Client: A histidine ringed by methionines marks this site on the copper chaperone PCu(A)C from Gallaecimonas, and the binder is a nanobody.

The target sequence is: MKYSIGFLLLASLGLAAEPLAVDGPWVRLMPPGVNMTAAYMTLRNQGDSPLTIEAVRSPEASSVMLHGYRQDGDKVRMTHLDSLTLAPHQTQVLEPGALHLMVMGLSAPLAVDKPLTLTLYFSDGRTQDILARPRSSQ

The starting nanobody is: QVKLEESGGGLVQAGGSLRLSCAASGRTISEFYFGWFRQTPGKERELVAAIDSEDDSPHYADSVKGRFTISRDNAKSTVYLQMNSLKPEDTAVYYCAAVSDGLGEIYWGPGTQVTVSS

Backbone model:
């Protein structure tokens, strides 16, 4: 007796893996009339290749800039970064007083129930949308 | 604390130029992001231009891009706004603001009036 083993082709659902895992994305609520803010999150590169963020954009703002640290003699200064590279399996925290996204020229005031869209642009041509939740605190 | 004081406002004809200055004292200006904001009667204050703690990444509102230039002189503890090709709609009180890292503190100057006549 011959067994016929039917090969079951399971079509995998086409969930494209995002380049980064992103935890807790949020943006600071600001006083009335201040149309600039900062966004914070934890970025995790769960892959085996480095990932470079070369730009960040938002349809709801005129510009988004990555800010980090630079050594200047005995001082550490906050400065614009042209890019951010995450090594394989690296976790990078963006938090108040450290690395963060500066968001300039908001087109409308932030509201607690309206996420701000941030789009990461990677050096390999991929993009990733992040929905940052407006919050008034830390 | 940081104390900010604007100067250089005044009356100018449309198409003219003005240069605003913001003198900072108390703390080193390299510790701050600087913004120029403006306010017209009956409207909320709006960001016009911003510059980080380095001179290499200025931001401009779309309404002023190509006409206004923000700069800073760390040695003089002064931030500048060069305003060219002025229009009547640029009429406002202009405020300098120093914004701490992490946006936890905002220090404001008293403002300077800019009036652009047609």

How do they meet?

Consultant: That histidine is target H67. Binder Y33 hydrogen-bonds to it and to target H100, while the CDR2 and CDR3 loops and part of the framework cover the surrounding surface. Numbering runs sequentially along each chain, without an antibody scheme. All structures and outcomes here are computed, not measured.

Client: What does S57L do in CDR2?

Consultant: Predicted binding is essentially unchanged. Leucine rests against target H80 just as serine does, so the extra nonpolar bulk finds no new partner. Binder D101 gains a hydrogen bond to target H100, but the starting nanobody remains the parent sequence, the best design so far.

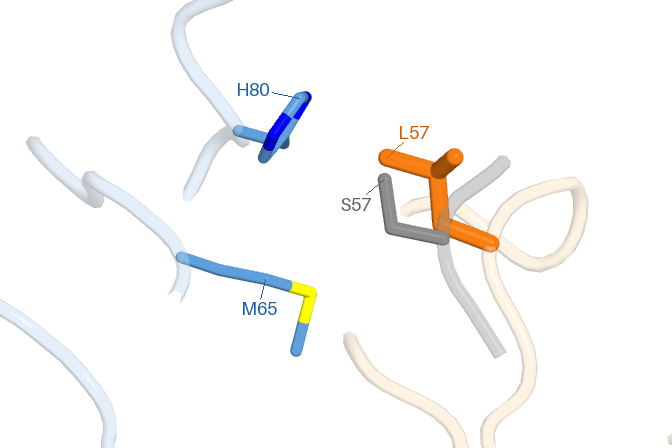
S57L near target M65 and H80, with the old side chain gray, the new one orange and target residues blue. In every panel, a dashed line is a polar contact in that particular model; the discussion ignores those that don't recur across predictions.

Client: And E54I, in the same loop?

Consultant: It reduces predicted binding and is dropped. The glutamate forms a salt bridge with target R70 and lies against T79, whereas the isoleucine design has no reliable placement. A purely nonpolar side chain probably suits this polar patch poorly.

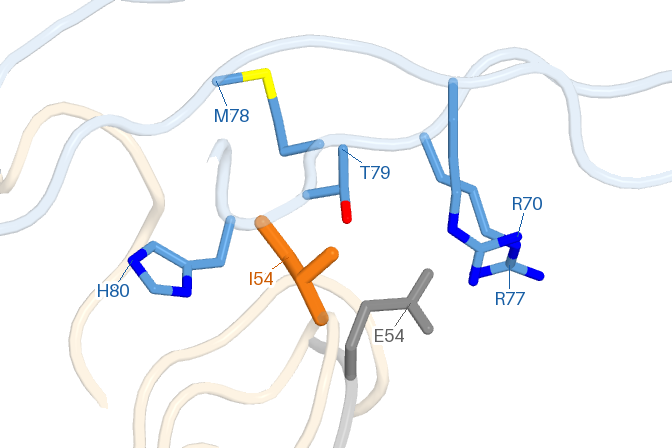
E54I beside target R70, R77 and T79.

Client: What about reversing a CDR2 charge with D52R?

Consultant: Predicted binding is reduced, so D52 stays. The aspartate sits against target H67, and with arginine the binding arrangement becomes uncertain. A long, positive side chain may be hard to accommodate there.

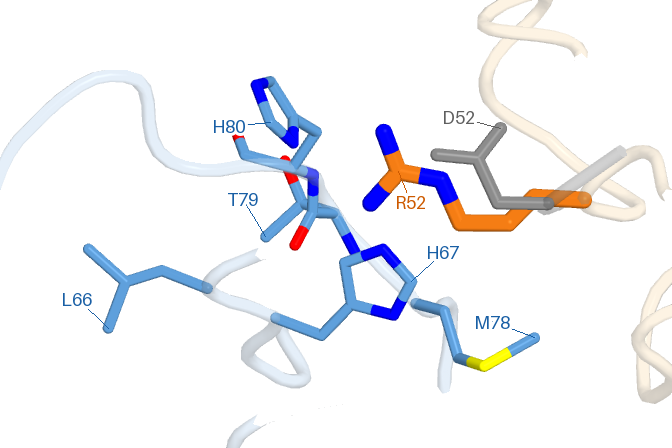
D52R with target H67, M78 and H80.

Client: How do E54D, S57G and P58T fare together in CDR2?

Consultant: They leave predicted binding about unchanged, and none is kept. The shorter acid preserves the salt bridge to target R70 and adds a hydrogen bond to T79. Glycine gives up most of the contact with target H80, and threonine only grazes M65, where proline has no steady partner. Binder E44 also loses target G33. Gains and losses may cancel.

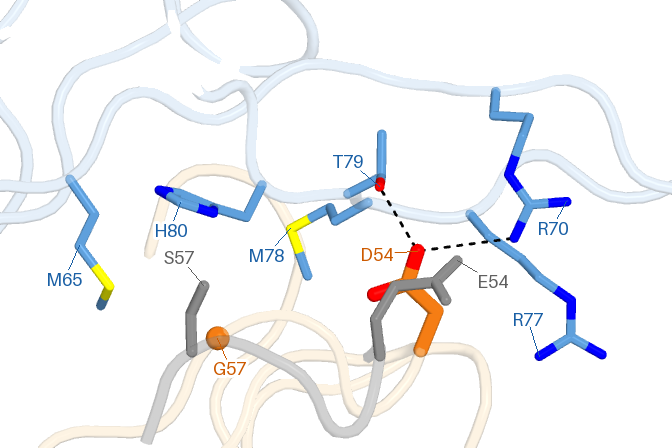
E54D and S57G among target M65, R70, T79 and H80.

Client: What happens with E54W?

Consultant: This design has reduced predicted binding and is set aside. The glutamate that pairs with target R70 is gone, and no dependable pose emerges. As with isoleucine, a largely hydrophobic group seems a poor substitute.

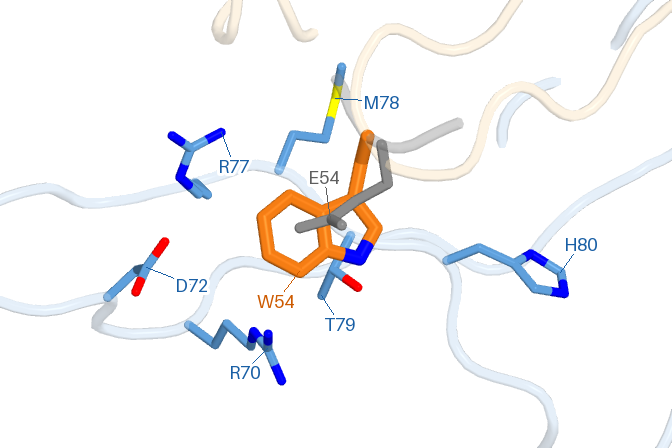
E54W near target R70, D72, R77 and T79.

Client: In CDR3, what does L103V do?

Consultant: Predicted binding is roughly unchanged, though with some doubt. Leucine nestles against target M30, T37 and A38, but the valine design cannot be placed confidently, so whether the shorter branch fills that space is unclear. The parent sequence keeps leucine.

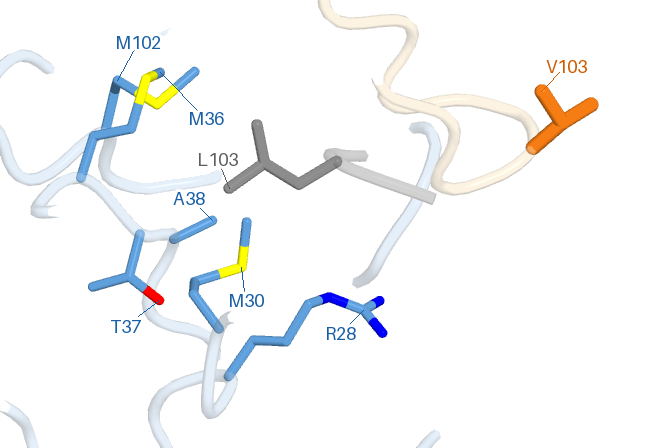
L103V laid onto the earlier design's pose, with target M30, T37 and A38.

Client: And its neighbour, G104R?

Consultant: Predicted binding improves, making this the parent sequence. Glycine has no steady contact, and arginine lands near target R28, a meeting of like charges that does not explain the gain. The benefit may be indirect: binder D101 gains a hydrogen bond to the backbone of target G97, and binder L103 reaches target M36, although binder E44 leaves target G33.

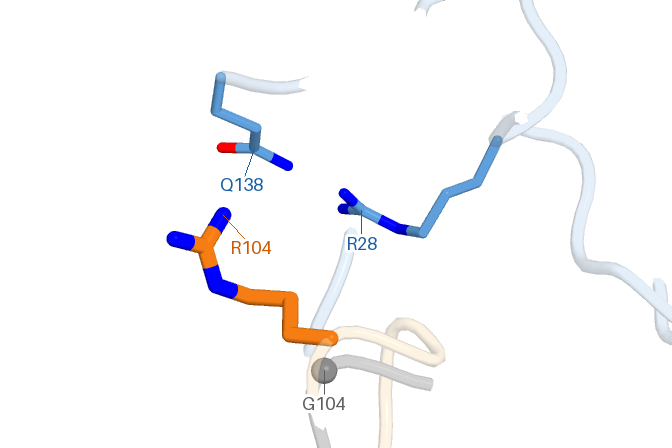
G104R with target R28 and Q138.

Client: What is the effect of Y33N in CDR1?

Consultant: Predicted binding is greatly reduced, and tyrosine stays. It hydrogen-bonds to target H67 and H100 while pressing against H67, M78 and M102. The asparagine design has no trustworthy pose. Asparagine can form hydrogen bonds too, but probably lacks the reach and broad ring surface to engage histidines and methionines together.

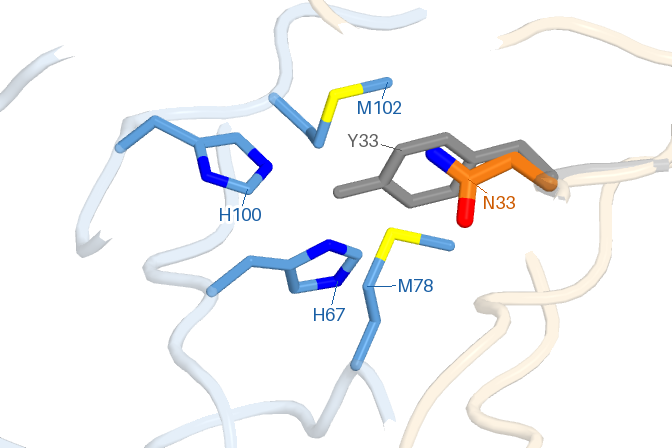
Y33N laid onto the earlier design's pose, with target H67, M78, H100 and M102.

Client: How about V99I in CDR3?

Consultant: The replacement improves predicted binding and is carried forward. Valine only brushes target M36, whereas isoleucine, one carbon larger, settles against it. Binder F37 also makes contact with target V34. Closer hydrophobic packing plausibly helps in this parent sequence.

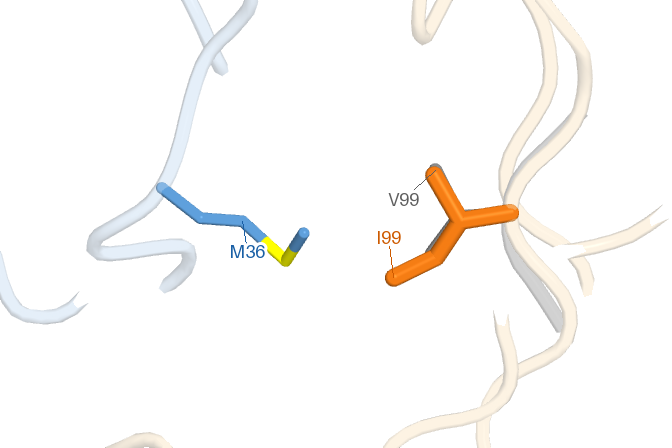
V99I beside target M36.

Client: What comes of G102D in that loop?

Consultant: Improved predicted binding brings it into the parent sequence. The backbone hydrogen bond to target R28 survives, and the new side chain leans on P96, which may account for the gain. Some contacts disappear: binder S57's hydrogen bond to target H80, and the links from binder D101 and L103 to target G97 and M36, respectively.

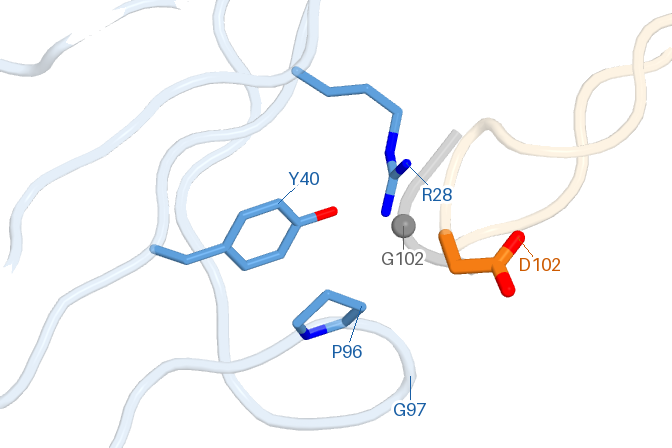
G102D with target R28, Y40, P96 and G97.

Client: And I106L, further along CDR3?

Consultant: Predicted binding is reduced, so isoleucine remains. In the parent sequence it touches target P31 and V34, while leucine holds only P31. These side chains are the same size, which suggests that the position of the branch matters.

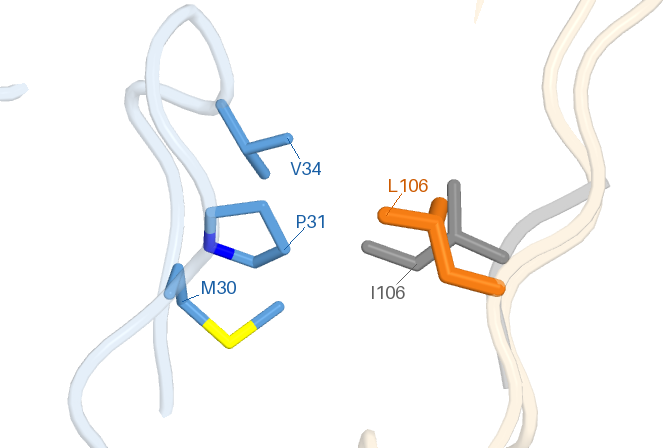
I106L near target M30, P31 and V34.

Client: What about E54Y and H59Y in CDR2, combined with R104E in CDR3?

Consultant: Together they improve predicted binding, and all are kept. Binder Y54 trades the salt bridge for packing against target R70, D72, R77 and T79, with a hydrogen bond between its backbone and that of M78. An acid therefore seems dispensable there.

Binder Y59 loses histidine's hydrogen bond to target S63 but spreads over S62, S63 and M104. Binder E104 turns the like-charge encounter with target R28 into a salt bridge. No single replacement can take the credit.

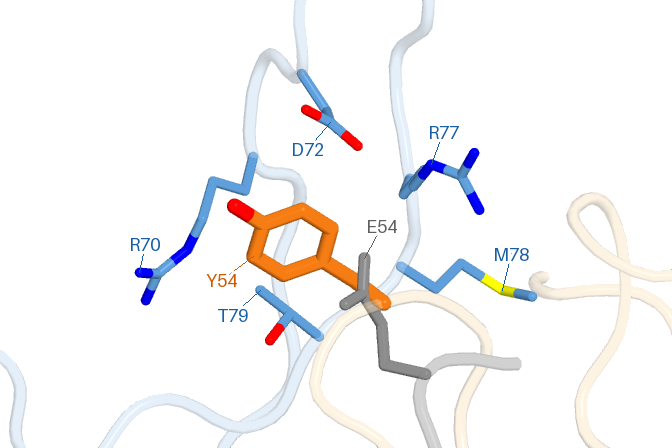
E54Y among target R70, D72, R77, M78 and T79.

Client: How does F32T in CDR1 do alongside D52H in CDR2?

Consultant: Predicted binding is improved, and both enter the parent sequence. Phenylalanine only skims target M78, and threonine has no steady contact. Histidine exchanges aspartate's hydrogen bond to the backbone of target H80 for packing against M78, where a compact ring may fit better than arginine.

The backbone of target M78 now bonds to binder E31 instead of S53, and binder Y54 loses target R70 and T79. The effects of the two replacements cannot be separated.

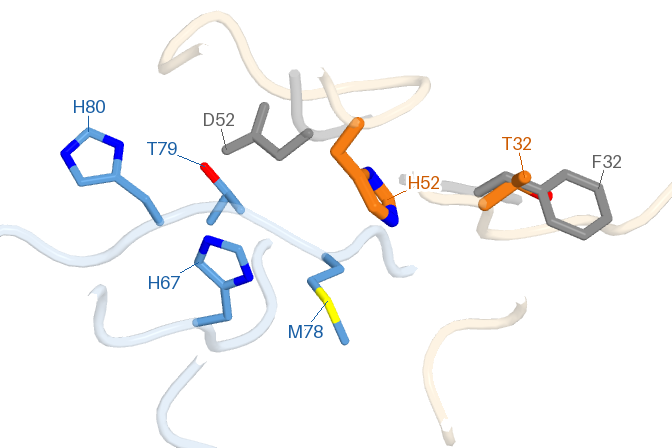
D52H and F32T with target H67, M78, T79 and H80.

Client: What if E104R puts the arginine back?

Consultant: Predicted binding stays about unchanged, and glutamate is retained. Arginine swaps the salt bridge with target R28 for a like-charge approach, but hydrogen-bonds to the backbone of Q138, while binder Y59 gains target G105. These contacts may compensate. The result also suggests that the salt bridge alone does not explain the gain from the earlier triple replacement.

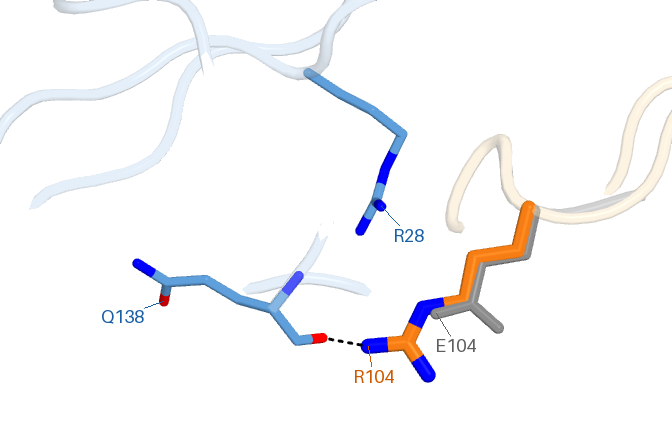
E104R beside target R28 and Q138.

Client: What does D101L do in CDR3?

Consultant: It reduces predicted binding and is discarded. Aspartate makes only glancing contact with target M78 and H100. Leucine sits more fully against M78, but binder E31 loses its hydrogen bond to that residue's backbone. The added packing may come at the cost of a more useful polar contact.

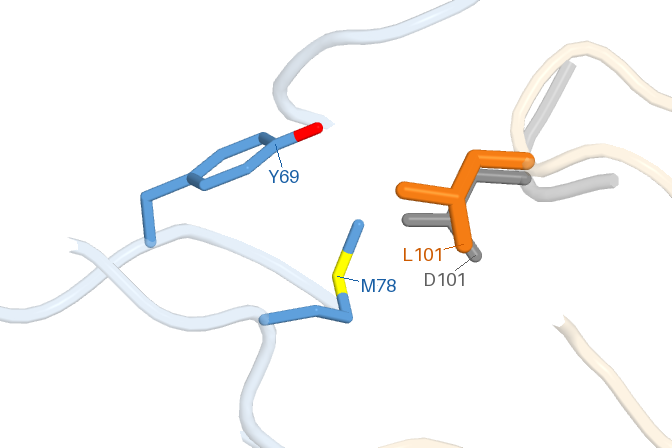
D101L with target Y69 and M78.

Client: And Y54S in CDR2?

Consultant: This design shows improved predicted binding and becomes the parent sequence. By now the tyrosine rests only on target R77, and serine keeps that contact. Binder E31 gains a salt bridge with the same arginine, perhaps because the smaller side chain leaves room for the charges to meet.

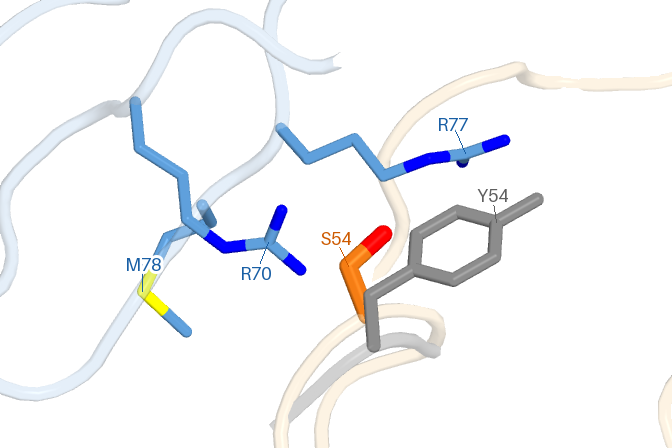
Y54S near target R70, R77 and M78.

Client: What happens when I99V restores the valine in CDR3?

Consultant: Predicted binding is more or less unchanged, so isoleucine stays. Contact with target M36 fades at this position, but binder Y33 picks up that methionine and binder L103 gains target M102. Neighbours may cover for the missing carbon, so isoleucine's earlier advantage seems to depend on context.

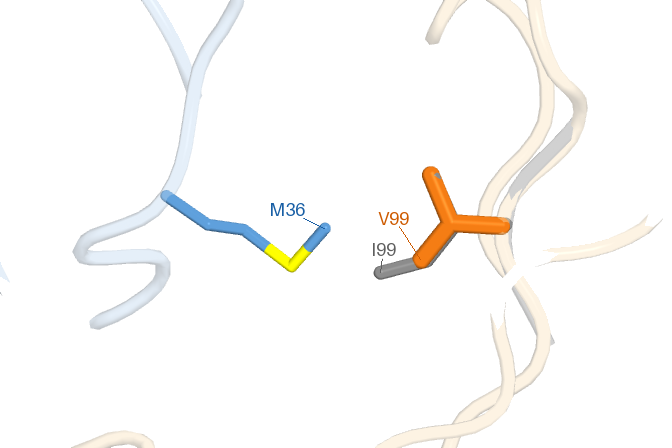
I99V beside target M36.

Client: Which design is best overall?

Consultant: It is the one carrying F32T, D52H, E54S, H59Y, V99I, G102D and G104E. Its predicted binding is greatly improved over the start, and its interface is modelled with confidence.

Its sequence is: QVKLEESGGGLVQAGGSLRLSCAASGRTISETYFGWFRQTPGKERELVAAIHSSDDSPYYADSVKGRFTISRDNAKSTVYLQMNSLKPEDTAVYYCAAISDDLEEIYWGPGTQVTVSS

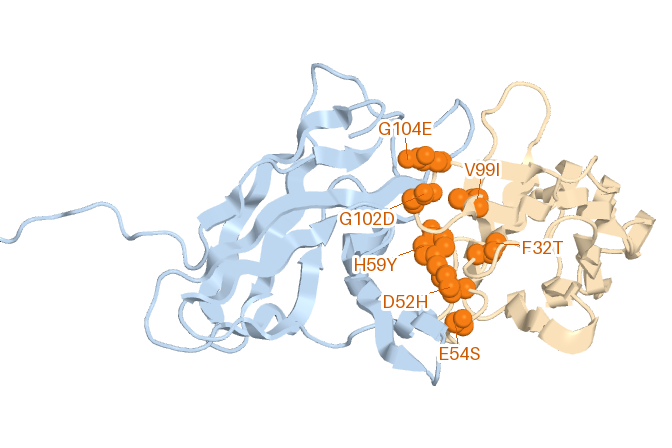
The whole final complex, with the target pale blue, the binder pale orange and side chains that differ from the start as orange spheres.

Client: So what does this target want from a binder?

Consultant: The predictions favor a tyrosine at binder position 33, bonded to target H67 and H100, with well-fitted hydrophobic side chains around it. Binder L47 and I99 cover target M36, though valine can serve at 99 in the final setting. Binder L103 lies over target M30, T37 and A38, and binder I106 meets target P31. At binder 102, aspartate against target P96 is preferred to glycine. At binder 104, either glutamate or arginine is accepted near target R28.

Along target R77 to H80, the predictions favor polar residues, including a small serine at binder 54, with binder E31 pairing with target R77. Rings at binder 52 and 59, against target M78 and M104 respectively, belong to improved designs, though only in combination with other replacements.

They argue against shrinking binder Y33 to asparagine above all, and also against arginine at 52, isoleucine or tryptophan at 54, and leucine at 101 or 106.